# Sequence changes in a nanobody against a bacterial Trp-rich protein

The target was a bacterial Trp-rich protein of the TIGR02450 family, possibly a single domain of it, and the binder was a 125-residue nanobody.

Target: MIHRKKLLRSKWTAINPQNKEKHFIVTQCFKEKGDKIKTVKLEAVYSKKSSFIEWSELQDNEKWLQGWQ

Starting nanobody: QVQLVESGGGSVQAGGSLRLSCAASGRTSSLRLMAWFRQAPGKERENVAVILWRSGFAYYAESVKGRFTISRDNAKNTVYLQMNSLKPEDTAVYYCAATTKLGVGQHHPSYYDYWGQGTQVTVSS

Computed backbone of the complex, before any changes:
């Protein structure tokens, strides 16, 4: 489990990669009112394509591994 | 259900500007993202810009960064695409799209649940 303060620029691996997009970097974090991060922008290393995802999705270790593995 | 209606398309000379609008109606409270896509003749539909429905944070395709701006007016349930410094290669049908979910793959058209009818943008040299 990653600490919220270390989330920006953290590295992630998709367990079931799509379109050869296996490795990702968090490039932005968005706080909602009440100081909790709810959404991050995740960039695929291979394609440079971004997506907004729920912070809670990165916590799902059936979908995501911390680090590039 | 959500309905999306685009407007603001037209013809303009290269270097010009257009502003597209996408009005959302229906059950808009569940929306998470809205996006603009475009499709030129003989090409696949491609993502242009994506915006978070509530917060207004956005990202852009590389080909339009610095020229196009996506924005929203949640009081009117409307998203805009301001297109500046238009080029002939921007000629396409522009589509508004929306979804109730967040996840990887937002540049793919299949990610989005709701679509507008499209509006033609033609940029002449």

Residues are numbered sequentially along each chain, not by an antibody scheme. The site centred on the target strand running from Lys49 to Ile53. All three of the nanobody's binding loops (CDR1, CDR2 and CDR3) met target Phe52. CDR2 also reached target Phe30 and Thr39, while CDR3 extended to target Phe24 and Trp64.

Every structure and change in binding described here was predicted, not measured. The parent sequence means the best design at the start of each round.

## Round 1

Val50Phe, Gly105Lys and Gln106His together made for a far worse predicted binder. In the parent, binder Val50 and Gln106 lay against target Phe52, and the Gly105 backbone hydrogen-bonded to target Ser51. The variant could not be placed reliably. Added bulk may have crowded this strand, though no single substitution could be blamed.

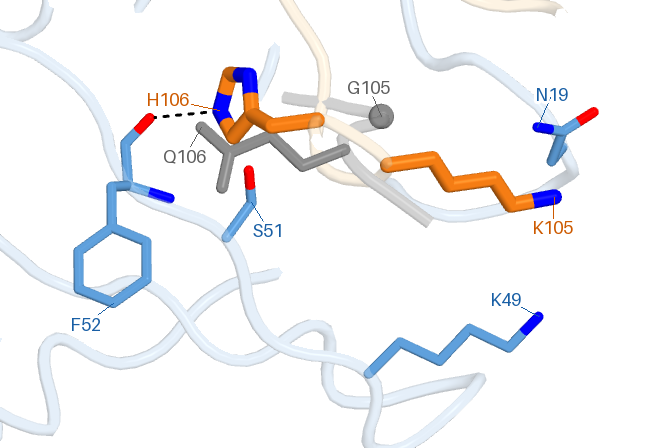
Gln106His and Gly105Lys near target Ser51 and Phe52, with old side chains in gray, new ones in orange and target residues in blue. The close-ups each come from a single predicted structure, whose polar contacts are dashed; the text counts only contacts that most of the models share.

## Round 2

The combination of Val104Pro, Gln106Asn and His108Gly seemed to hurt predicted binding. Binder Pro104 still touched target Phe24 and Trp64. The shorter Asn106 kept the hydrogen bond to the target Phe52 backbone and gained one to target Ser51, but no longer nestled against Phe52. Gly108 gave up histidine's bond to target Asn19. These losses may have outweighed the gains.

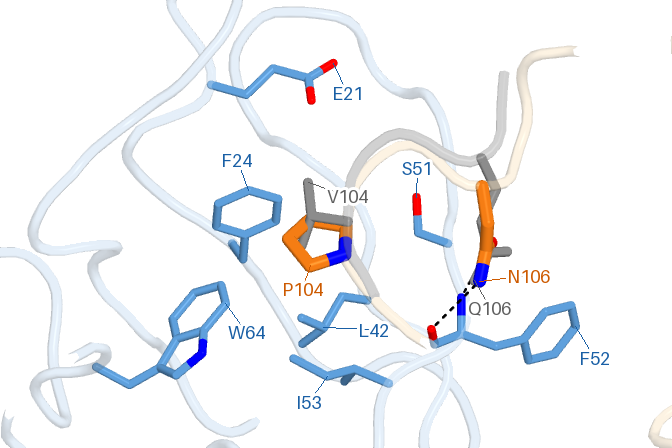
Val104Pro and Gln106Asn with target Phe24, Ser51, Phe52 and Trp64.

## Round 3

For Leu33Ala, Leu102Tyr and Val104Leu, the direction of predicted binding was downward. Binder Leu33 and Leu102 had both covered target Phe52, with Leu102 also reaching Ile53 and Glu54. No dependable complex emerged. Alanine may have left a gap, or the larger residues at 102 and 104 may have fitted poorly.

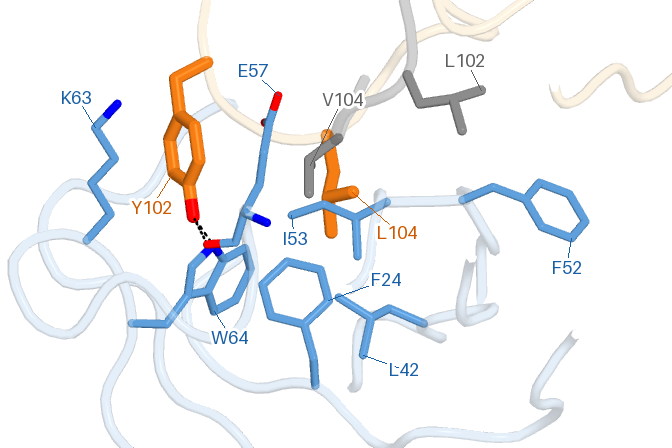
Val104Leu and Leu102Tyr with target Phe24, Phe52, Ile53 and Trp64.

## Round 4

With Leu33Asn, Phe57Tyr and Gly105Leu, predicted binding strength seemed far lower than for the parent sequence. The variant's position was uncertain. Binder Leu33 and Phe57 had supplied nonpolar surface to target Phe52, and Phe57 to target Phe30 as well. Both became more polar, which could be costly beside aromatic rings, while leucine added bulk near target Ser51.

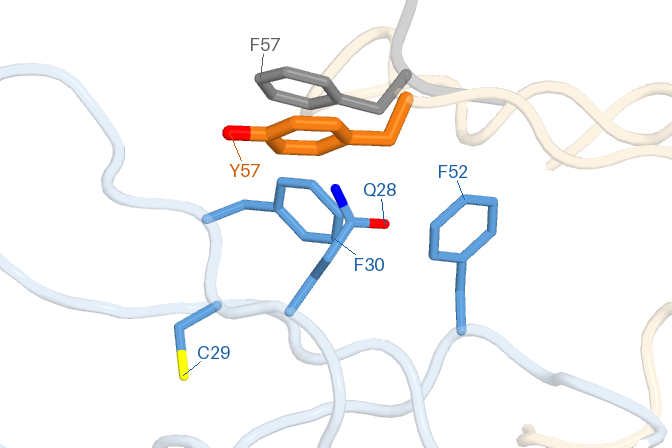
Phe57Tyr laid onto the parent's pose, near target Phe30 and Phe52.

## Round 5

When Arg32Gly, Gly103Pro and His107Tyr were applied, binding was expected to weaken. The modelled complex was unreliable, but the parent suggested possible causes. Glycine could not keep binder Arg32's salt bridge to target Glu54. Proline, rigid and lacking an amide hydrogen, may have disturbed Gly103's backbone pairing with target Phe52. Tyrosine enlarged the residue facing target Lys49.

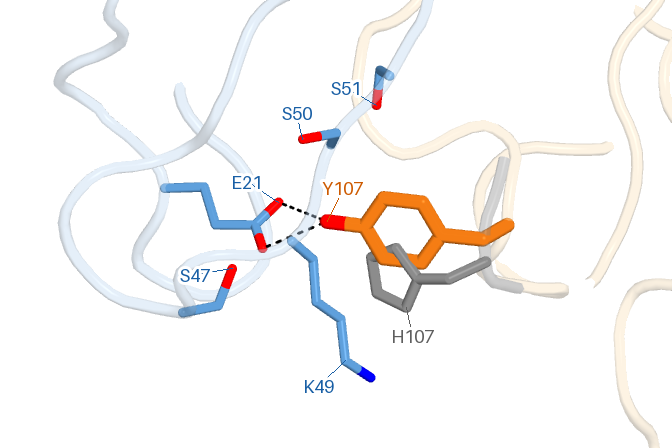
His107Tyr near target Glu21, Lys49 and Ser51.

## Round 6

Leu52Ala, Gly105Glu and His107Arg produced a much poorer predicted binder. It had no convincing placement. Alanine shortened the binder side chain lying against target Thr39 and Phe52, and arginine put a positive charge near target Lys49. Binder Gly105 had again been replaced in a badly performing variant, hinting that there was little room beside target Ser51.

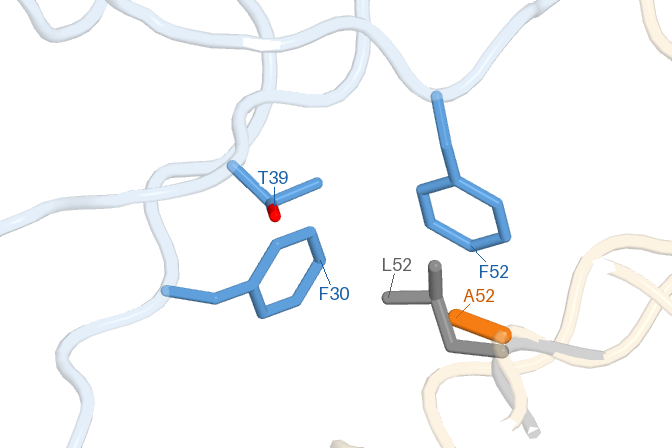
Leu52Ala laid onto the parent's pose, with target Phe30, Thr39 and Phe52.

## Round 7

Val50Pro, Gly103Val and Gly105Leu appeared to hurt predicted binding badly. No trustworthy arrangement was found. Both binder glycines had used their backbones to bond with target Ser51 and Phe52, and branched side chains may have prevented such a close approach. Proline could also have distorted the binder strand that held Val50 against target Phe52.

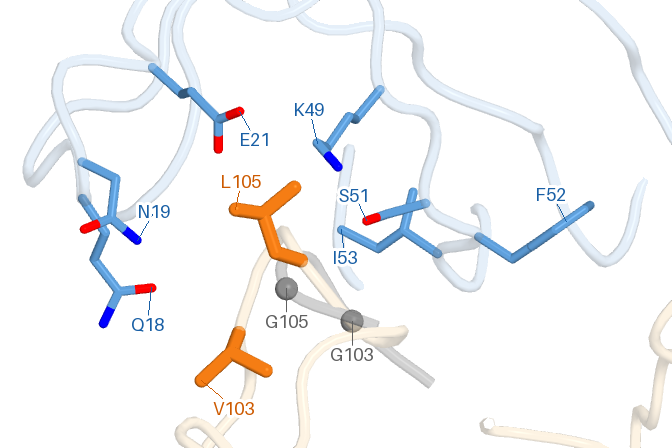
Gly105Leu and Gly103Val near target Ser51, Phe52 and Ile53.

## Round 8

For Leu52Asp, Tyr59His and Val104Arg, predicted binding moved upward. This variant became the parent sequence. Binder Asp52 stayed against target Thr39 and Phe52. His59 kept tyrosine's hydrogen bond to the target Ser50 backbone, though it lost touch with Lys41 and Ser51. Arg104 lay against target Phe24 and Trp64, as valine had; arginine's long chain and flat, charged tip can both suit aromatic surfaces.

Elsewhere, binder Arg32 gained a hydrogen bond to target Thr39, binder Arg54 a salt bridge to target Glu32, and binder Ser55 a contact with target Phe30. The bonds from binder Gly105 and His108 disappeared. The benefit may therefore have come partly from a resettling of the loops.

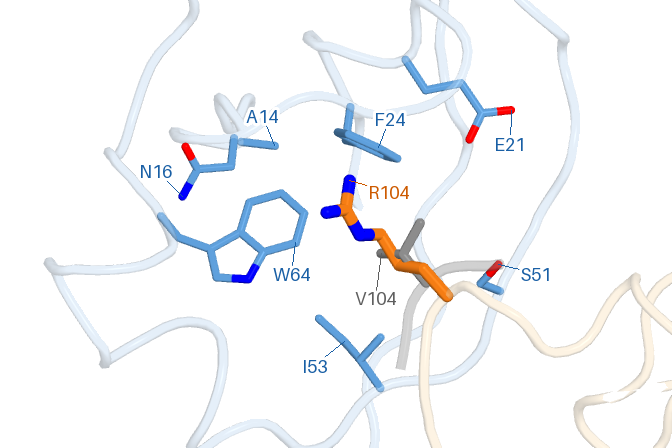
Val104Arg with target Asn16, Phe24 and Trp64.

## Round 9

Predicted binding for the Phe57Asn and Gln106Tyr variant fell far below that of the new parent. Its placement was unresolved. Binder Phe57 had spanned target Gln28, Cys29, Phe30 and Phe52, a surface that small, polar asparagine would probably cover poorly. Tyrosine at binder position 106 may also have crowded target Ser51 and Phe52.

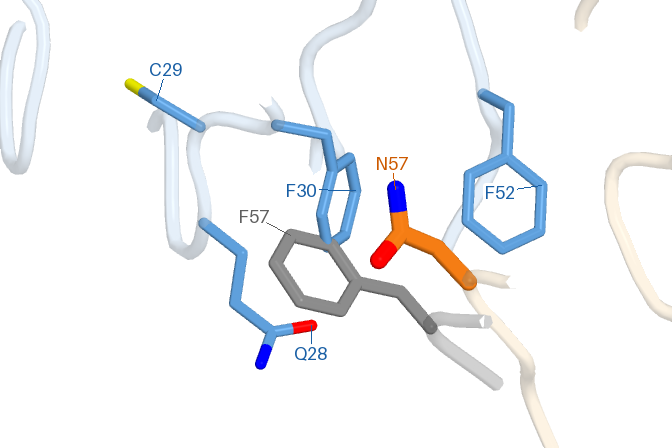
Phe57Asn with target Gln28, Cys29, Phe30 and Phe52.

## Round 10

With Phe57Asp and Arg104Lys, the hold on the target was predicted to weaken sharply. The model offered no credible complex. Aspartate replaced the binder ring beside target Phe30 and Phe52 with a charge that would be costly to bury. Lysine kept the positive charge near target Phe24 and Trp64 but lacked arginine's flat tip. Either could have contributed.

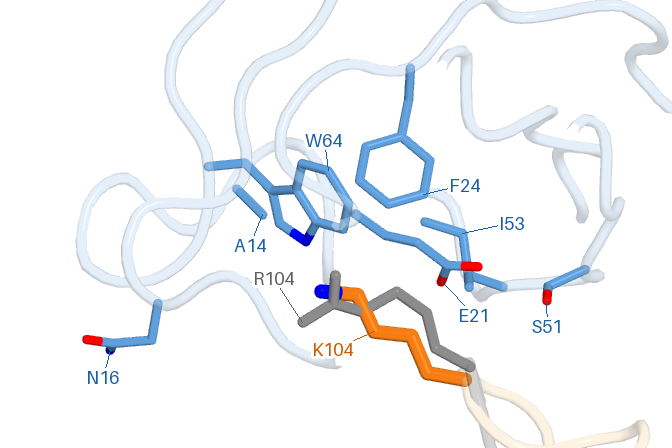
Arg104Lys laid onto the parent's pose, near target Phe24 and Trp64.

## Round 11

Arg54Lys and His107Arg made for a better predicted binder. Both were carried forward. Binder Lys54 preserved the salt bridge to target Glu32. Arg107 kept histidine's contacts with target Lys49 and the Ser50 backbone, and added a salt bridge to target Glu21 and a hydrogen bond to Ser51. These gains plausibly outweighed repulsion from Lys49, although the two substitutions were not separated. His107Arg had also appeared in round 6, so that loss probably arose from its companions or their context.

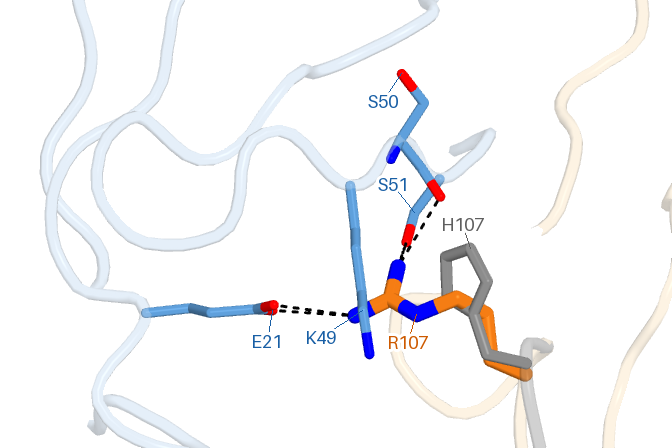
His107Arg with target Glu21, Lys49, Ser50 and Ser51.

## Round 12

Gln106Asp with His108Tyr seemed to do little to predicted binding. The parent was retained. Binder Tyr108 hydrogen-bonded to target Asn19, where histidine no longer made steady contact. Asp106 still touched target Ser51 and bonded to the Phe52 backbone, but lost glutamine's packing against Phe52. Binder Arg107 also lost its bond to Ser51, so gains and losses may have cancelled.

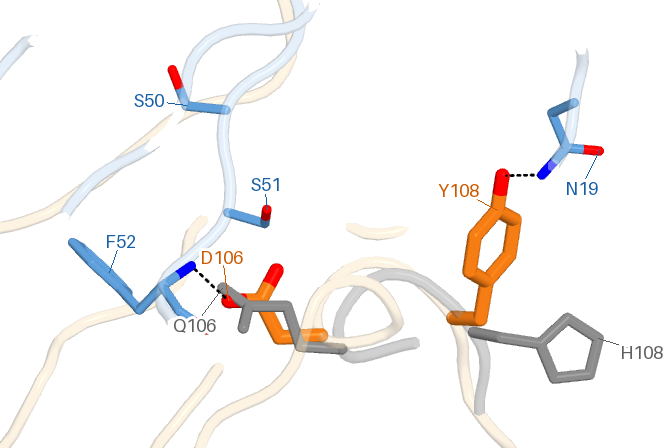
Gln106Asp and His108Tyr with target Asn19, Ser51 and Phe52.

## Round 13

For Asp52Tyr and Arg104Met, predicted binding went steeply downward. In this parent, binder Asp52 hydrogen-bonded to target Thr39, while Arg104 bonded to the target Asn16 backbone and touched Gln18 and Trp64. The variant could not be positioned with confidence. Tyrosine may have been too large for aspartate's place, and methionine could not donate arginine's hydrogen bond.

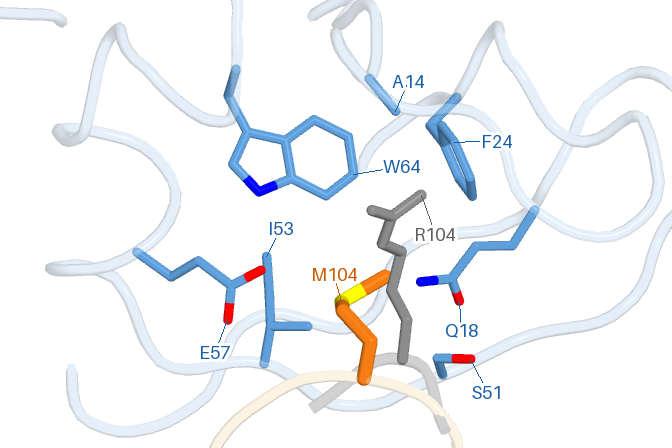
Arg104Met laid onto the parent's pose, near target Gln18, Phe24 and Trp64.

## Round 14

The Arg32Tyr, Asp52Ile and Ser55Gly variant was predicted to bind far more weakly than the parent sequence. Its binding mode remained unclear. Binder Arg32 and Asp52 had both hydrogen-bonded to target Thr39, and Ser55 had touched target Phe30. Losing these charged side chains may have dismantled a polar network around Thr39.

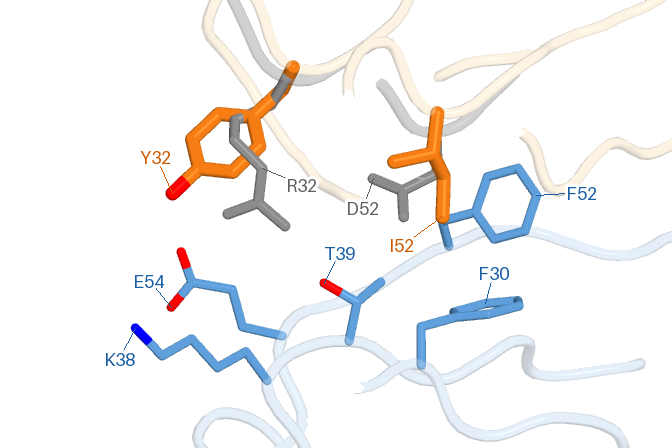
Asp52Ile and Arg32Tyr with target Thr39, Phe52 and Glu54.

## Round 15

When His108Tyr and Tyr111Phe were applied, binding was expected to persist essentially unchanged. Neither was adopted in this round. Binder Tyr108 again reached target Asn19, but that bond brought no clear benefit. Position 111, also in CDR3, made no steady contact with the target as either tyrosine or phenylalanine.

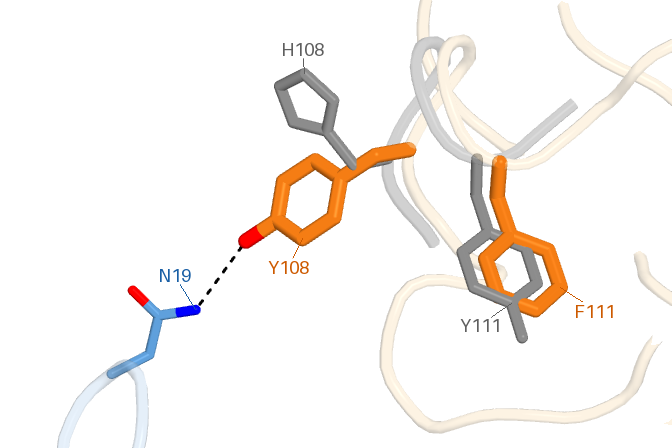
His108Tyr and Tyr111Phe with target Asn19.

## Round 16

Gln106Asp, His108Tyr and Tyr111Phe together gave a better predicted binder. All three were kept. Binder Asp106 held its bond to the target Phe52 backbone, Tyr108 bonded to target Asn19, and His59 gained contact with target Ser51. Binder Arg107 lost its hydrogen bonds to target Ser50 and Ser51, and Phe111 still had no steady contact.

The pairs in rounds 12 and 15 had been roughly neutral, so the gain appeared to depend on the combination. The contacts did not explain why.

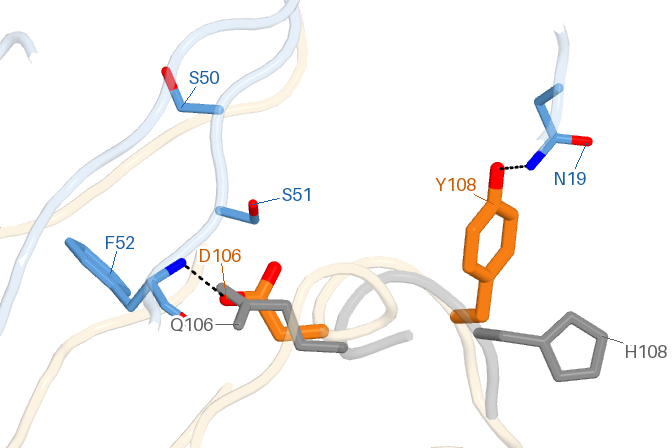
Gln106Asp and His108Tyr with target Asn19, Ser50, Ser51 and Phe52.

## The final design and the target's preferences

The round 16 variant was the best overall, with a confidently modelled interface and far better predicted binding than the start. It carried Leu52Asp, Arg54Lys, Tyr59His, Val104Arg, Gln106Asp, His107Arg, His108Tyr and Tyr111Phe.

Final nanobody: QVQLVESGGGSVQAGGSLRLSCAASGRTSSLRLMAWFRQAPGKERENVAVIDWKSGFAHYAESVKGRFTISRDNAKNTVYLQMNSLKPEDTAVYYCAATTKLGRGDRYPSFYDYWGQGTQVTVSS

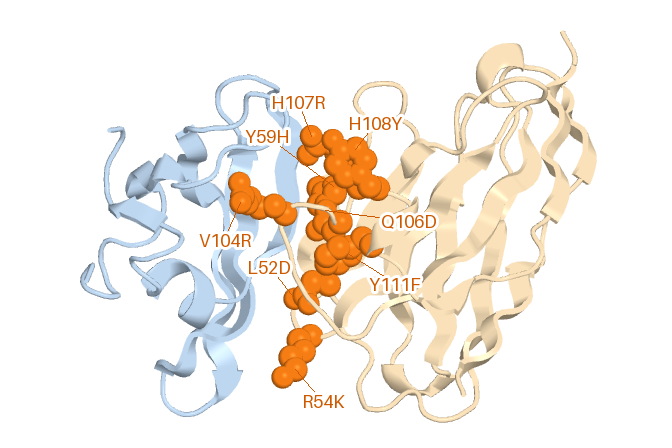
The final complex, with the target in pale blue, the binder in pale orange and the side chains that differ from the start as orange spheres.

The predictions favored a nonpolar cover for target Phe52, supplied by binder Leu33, Val50, Phe57 and Leu102, with Phe57 extending over target Phe30. They also favored close hydrogen bonding to the target strand's backbone, through binder His59, Gly103 and Asp106, with glycine retained at 105.

Around that centre, the preferred side chains were polar or charged. Binder Arg32 and Asp52 bonded to target Thr39, and binder Arg32, Lys54 and Arg107 paired with target Glu54, Glu32 and Glu21, respectively. Binder Arg104 suited target Phe24 and Trp64, while Tyr108 reached target Asn19 and helped only in combination.

Because substitutions always came in groups, the warnings are inferences. The predictions disfavored replacing binder Gly103 or Gly105, making Leu33 or Phe57 smaller or more polar, placing a ring at 106, and trading away Arg32, Asp52 or Arg104.